# Nanobody edits against a Bacillales SnoaL-like protein

Target, a SnoaL-like protein from Bacillales (possibly one domain of it): MNNNQELLIWMNKMAVIETVSKFAYYADSREWESLQQLFTEEVTVDYTSLAGGEPITIPASMLMDNWKQSLTPLKATQHLISNHIVDFENEDRAVCRAYFQAQHDFPNSFGGSQWTLGGKYLFRFVKEHDQWKITELVMTAVWASGNQNIMNLASQHN

Starting nanobody: QVQLVESGGGLVQAGGSLRLSCAASGSLVGIIRKGWYRQAPGKERELVAAILYNGSTNYADSVKGRFTISRDNAKNTVYLQMNSLKPEDTAVYYCNFEKVRITLESMSFDDYWGKGTPVTVSS

Modelled complex:
Amino acid sequence: MNNNQELLIWMNKMAVIETVSKFAYYADSREWESLQQLFTEEVTVDYTSLAGGEPITIPASMLMDNWKQSLTPLKATQHLISNHIVDFENEDRAVCRAYFQAQHDFPNSFGGSQWTLGGKYLFRFVKEHDQWKITELVMTAVWASGNQNIMNLASQHN
Amino acid sequence: QVQLVESGGGLVQAGGSLRLSCAASGSLVGIIRKGWYRQAPGKERELVAAILYNGSTNYADSVKGRFTISRDNAKNTVYLQMNSLKPEDTAVYYCNFEKVRITLESMSFDDYWGKGTPVTVSS
């Protein structure tokens, strides 16, 4: 492998990692249009590893509408993603595994205002027009702390 | 959070036609499947027709070629055109919407049902 080939691998790895960072930043900043652009037109969501069921493939626009509805009532969210491991399956497909901690804040009169979820993400990517786009998101919950009921209280806000 | 109201049922002679309508209101974010089910007295509720978010349709074998599901997304309405009706089509017809709720940390599915609209096909 010559120096130019090694540099391209590093550039692609960093582009994938930056896309994962943008995913969290845009979601927490409620930048839905920018967030949608990180995804392929249709995206597979797989949260089945702990709950059962099957993955679902839907338009990225539908995913954005779902997240907008569920997250907007929360006062704040912060998803911190770390420990990235990027594997290239070929020139046009990649996988990134990472840990996350997601903080949720919703002041209320019934209990504590904060809930934290810790877990793992697996992102699958395809390269479209020289951009790495997320085509699959797998979430695995590992631990949680705080008042989980704030998520229910926030959904009733609609 | 999703309310469904069926209309268009009634009494019709065999060979006739009816058009059922289902008007939806409430929180319609995440609707992935819209459909019609029916339940005859003493029988289990069965799928009649469904339309997915992408427009793909699916029909029970017993109604293929006679029934057509369609939608008007601007009016949040789904339709069932029922032609060449037979006495065995007699049932209460129910509208169903399947909704997915997705957060960054969870995914769940809910079904919403109308109250039903009776259809009677006389011989």

Numbering is sequential along each chain, not by an antibody scheme. The nanobody's CDR1 lay against target helix residues between M62 and Q69, while CDR2 met target E42, T57 and P59. CDR3 ran across target I56 and Y47 toward a largely hydrophobic pocket lined by F23, W67, L71 and H79.

All structures and effects here come from a model's prediction and rating of the interface, not from measurement. Each mutant was built on the running best and compared with it. Edits always refer to the nanobody.

## S56R/T103S

S56 in CDR2 had no lasting contact. T103 in CDR3 rested against target S70 and made backbone hydrogen bonds to target Y47 and W67. The pair was computed to be neutral and was not kept. R56 found no partner, while S103 held the bonds without the S70 packing, suggesting that threonine's methyl mattered little.

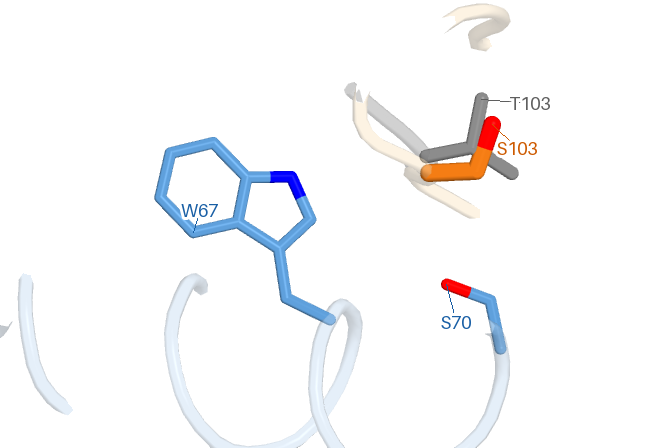
T103S beside target W67 and S70, with the old side chain gray, the new one orange and target residues blue, as in all close-ups. Here and below, any dashes link polar atoms that lie close in one sampled model; a bond that most other predictions lack is treated as absent in the text.

## G30D/F109H

G30 in CDR1 grazed target M62 and N66, and F109 in CDR3 leaned on target I56. This mutant was computed to be unfavorable and was dropped. The model could not place it reliably. Aspartate may have crowded the helix, or histidine may have covered I56 poorly.

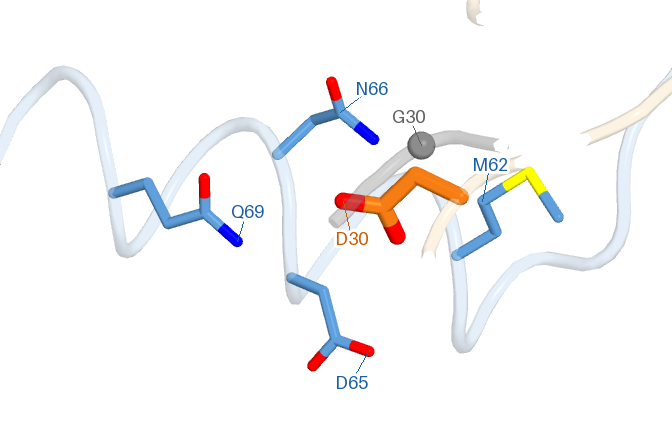
G30D with target M62, D65, N66 and Q69.

## I32L/Y53W

I32 in CDR1 touched target I56 and M62. Y53 in CDR2 lay against target P59 and M62, hydrogen-bonding to target E42 and the T57 backbone. Computed to be favorable, the mutant became the running best. W53 lost the E42 bond but kept the other, spreading over target E42, T57, I58, P59 and M62. L32 only brushed target I58 and M62, so the broader ring is the likelier, though unproven, source of the gain.

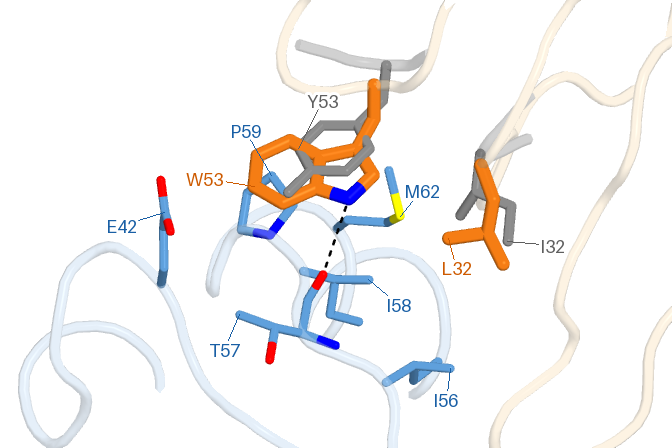
Y53W and I32L with target E42, I56, T57, I58, P59 and M62.

## L104G/S106N

In CDR3, L104 sat among target F23, W67, L71 and H79, its backbone bonded to target Y47, which S106 skimmed. The edits were computed to be favorable and were carried forward. G104 left the pocket but kept the backbone bond, and N106 reached target L50. Nanobody I102 gained packing with Y47, while T103 lost its bond there. Glycine may have let the loop settle better, though the contacts alone do not explain the gain.

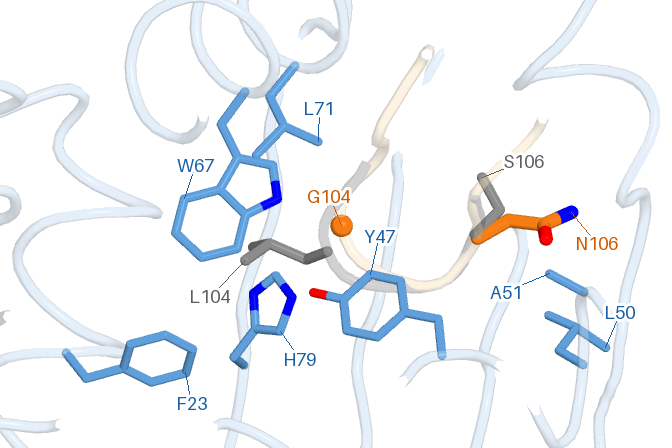
L104G and S106N with target F23, Y47, L50, W67, L71 and H79.

## I102D/N106L

I102 in CDR3 nestled against target Y47, L63 and N66, with backbone bonds to target N66 and S70. N106 touched target L50. The result was computed to be strongly unfavorable. No dependable pose emerged, plausibly because burying a carboxylate in a hydrophobic spot is costly.

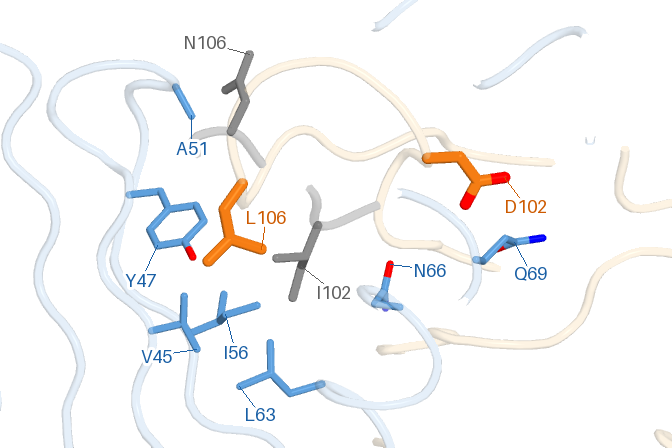
I102D and N106L, laid onto the earlier design's pose, with target Y47, A51, I56, L63 and N66.

## L32F/N106D

L32 contacted target M62, and N106 contacted target L50. Together the edits were computed to be strongly unfavorable. F32 met target I56 instead, D106 only skimmed target Y47, L50 and A51, and nanobody V29 lost target N66. The ring may have displaced CDR1, and a charge probably suited the nonpolar L50 patch poorly.

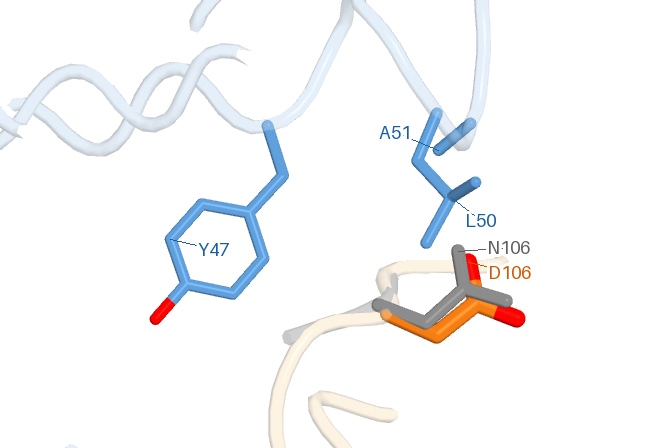
N106D with target Y47, L50 and A51.

## T103L/G104R

T103 touched target S70, and the backbones of T103 and G104 bonded to target W67 and Y47, respectively. This pair was computed to be strongly unfavorable. L103 kept threonine's contacts and regained the Y47 bond. R104 refilled the pocket and bonded to the target F23 backbone, but nanobody I102 lost its Y47 packing and S70 bond. Burying a charge and shifting the loop probably outweighed the added contact.

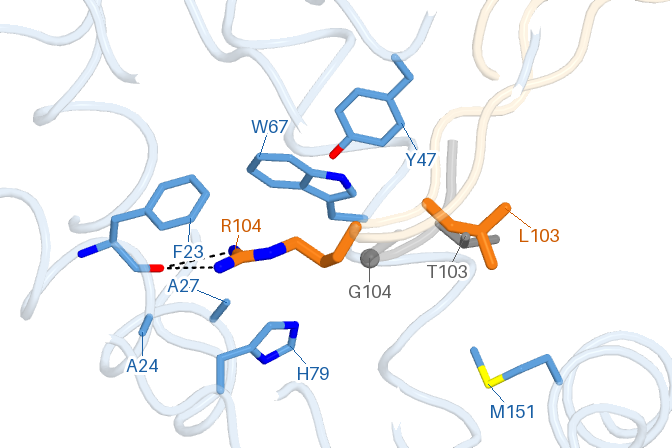
G104R and T103L with target F23, Y47, W67, H79 and M151.

## S27K/G104K

S27 in CDR1 hydrogen-bonded to target Q69, and G104 to target Y47 through its backbone. The two lysines were computed to be strongly unfavorable. Their placement was uncertain, but K104 may have shared arginine's difficulty, and K27 may have broken the Q69 bond.

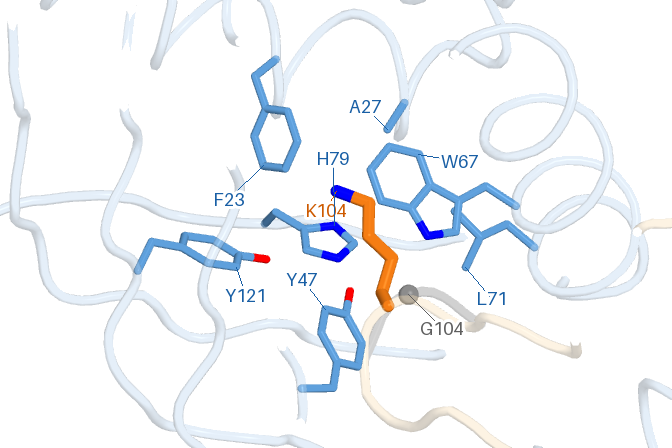
G104K with target F23, Y47, W67, L71 and H79.

## R101Y/M107F

In CDR3, R101 lightly touched target N66, M151 and S155, while M107 lay across target Y47 and I56. The mutant was computed to be strongly unfavorable. The model settled on no trustworthy pose. Rigid rings may not fit where flexible chains did.

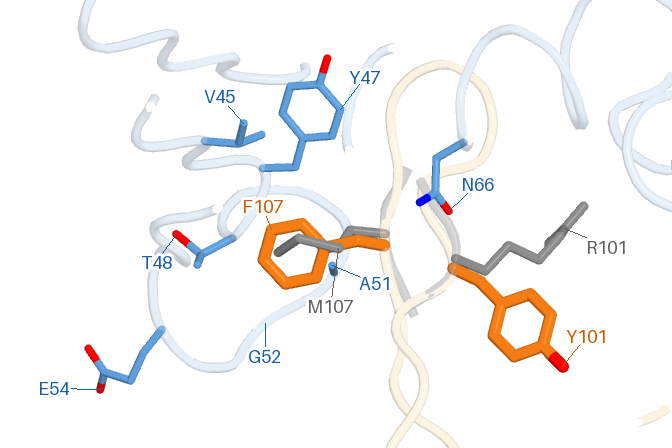
M107F and R101Y with target V45, Y47, A51 and N66.

## G30E/W53Y

G30 sat close to target M62 and N66, and W53 covered target E42, I58, P59 and M62. These edits were computed to be strongly unfavorable, and the pose was unresolved. Tyrosine had docked well in the starting design, which casts more suspicion on glutamate crowding the helix.

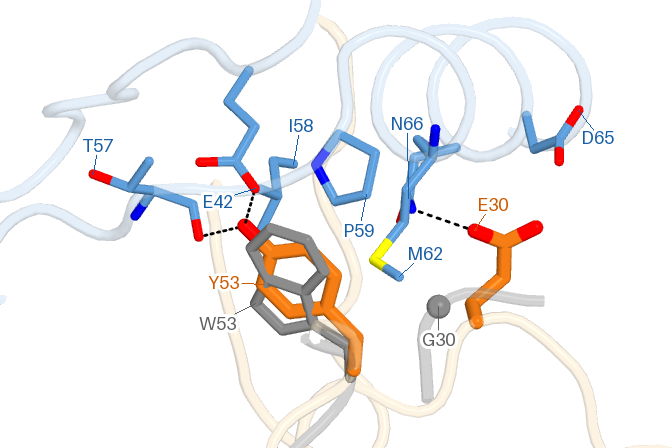
W53Y and G30E with target E42, I58, P59, M62, D65 and N66.

## G104Y/M107S

G104 offered target Y47 a backbone bond, and M107 bridged target Y47 and I56. The combination was computed to be strongly unfavorable. It could not be docked with confidence. Tyrosine may be too large for a pocket that held leucine, and serine too short to replace methionine.

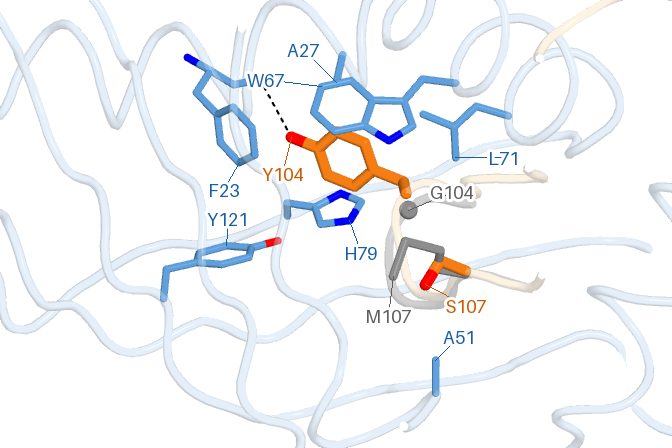
G104Y and M107S with target F23, W67, L71, H79 and Y121.

## G30L/I102V

G30 bordered target M62 and N66, while I102 fitted against target Y47, L63 and N66. The outcome was computed to be strongly unfavorable, again without a reliable pose. Position 30 may lack room even for an uncharged side chain, and valine may underfill isoleucine's space.

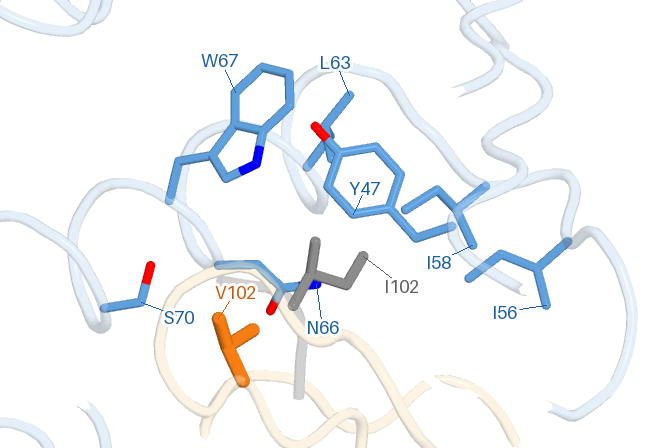
I102V with target Y47, I56, L63, N66, W67 and S70.

## S27G/I31V

In CDR1, S27 bonded to target Q69 and I31 brushed target M62. Trimming both was computed to be strongly unfavorable. V31 still brushed M62, but G27 made no steady contact. Nanobody V29 lost target N66 and Q69, and W53 lost M62, suggesting that serine's bond had steadied this side of the interface.

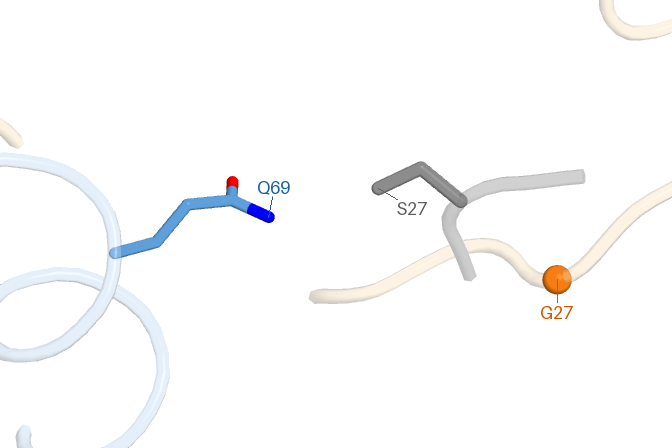
S27G with target Q69.

## T103V/N106I

T103 met target W67 and S70, and N106 met target L50. The mutant was computed to be neutral, so the running best stood. V103 touched target S70 and M151, and I106 turned to target Q148 and M151. Nanobody G104 switched its bond from target Y47 to W67, and E105 gained target M139. Gains and losses apparently balanced.

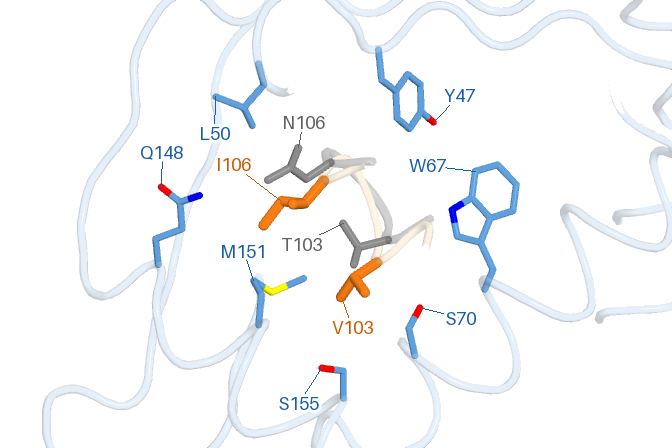
T103V and N106I with target L50, W67, S70, Q148 and M151.

## V100L/R101H

V100 in CDR3 rested on target I56, and R101 grazed target N66, M151 and S155. The edits were computed to be strongly unfavorable. L100 moved to target I58, and H101 grazed only N66. Nanobody L32 picked up I56 while N106 lost target L50, hinting that CDR3 had shifted.

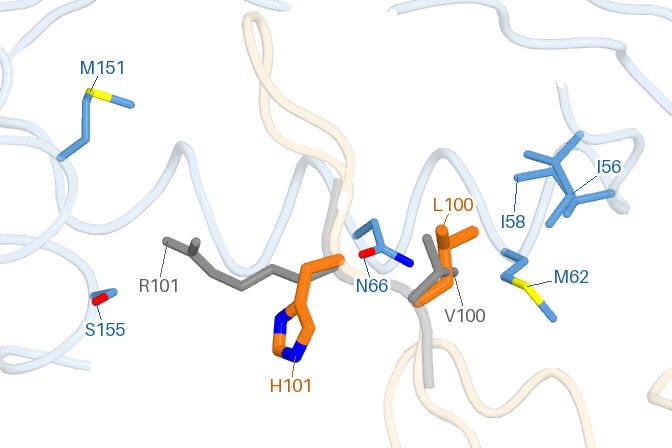
V100L and R101H with target I56, I58, N66, M151 and S155.

## L52A/T103F

L52 in CDR2 had no stable contact, while T103 touched target S70 and bonded to target W67. This mutant was computed to be favorable and became the running best. A52 stayed clear, and F103 lay against target M151 and S155. Nanobody E105, N106 and M107 gained target M139, A51 and V45, respectively, though G104 lost its bond to target Y47. The ring's nonpolar contact with methionine probably helped, but an indirect effect of A52 remains possible.

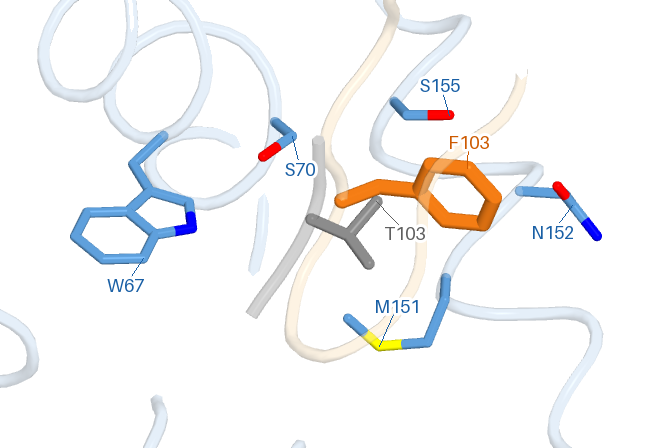
T103F with target W67, S70, M151, N152 and S155.

## G30K/N106R

G30 skimmed target M62 and N66, and N106 lay against target L50 and A51. The pair was computed to be strongly unfavorable. No convincing pose was found. Lysine may have crowded the helix, and arginine may have suited the nonpolar patch poorly.

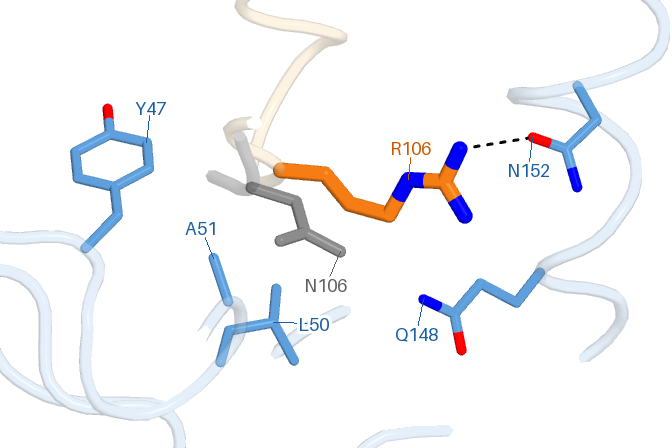
N106R with target Y47, L50, A51, Q148 and N152.

## The final design

The best design overall carried I32L/L52A/Y53W/T103F/L104G/S106N. Its interface was confidently predicted and was computed to be far more favorable than the starting one.

Final sequence: QVQLVESGGGLVQAGGSLRLSCAASGSLVGILRKGWYRQAPGKERELVAAIAWNGSTNYADSVKGRFTISRDNAKNTVYLQMNSLKPEDTAVYYCNFEKVRIFGENMSFDDYWGKGTPVTVSS

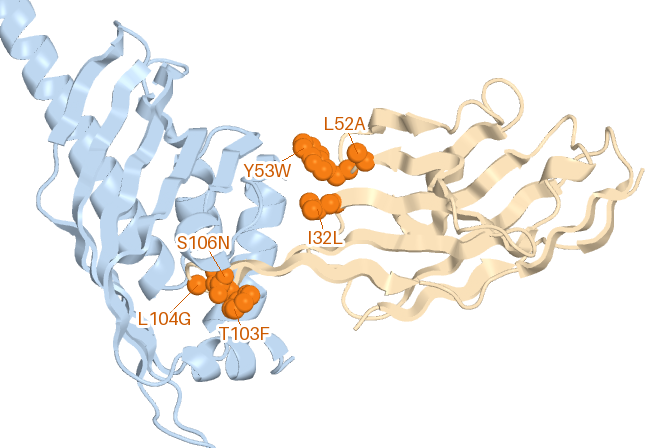
The final complex, with the target pale blue, the nanobody pale orange and changed side chains as orange spheres.

## What the target wants

Edits came in pairs, so single-position preferences are inferences. The predictions favored a hydrophobic CDR3 core: nanobody I102 against target Y47, L63 and W67, and V100, M107 and F109 around target I56. Aromatic rings flanked it, with nanobody W53 over target P59 and M62, and F103 on target M151. Hydrogen bonds joined nanobody S27, R101 and E105 to target Q69, S155 and H79, respectively, and the nanobody's 100 and 102 backbones to target N66.

On the nanobody, the predictions also favored glycine at 30 and 104 and an uncharged residue at 106. They argued against any tested side chain at 30, charged or aromatic residues at 104, and replacing S27, V100, R101, I102, M107 or F109.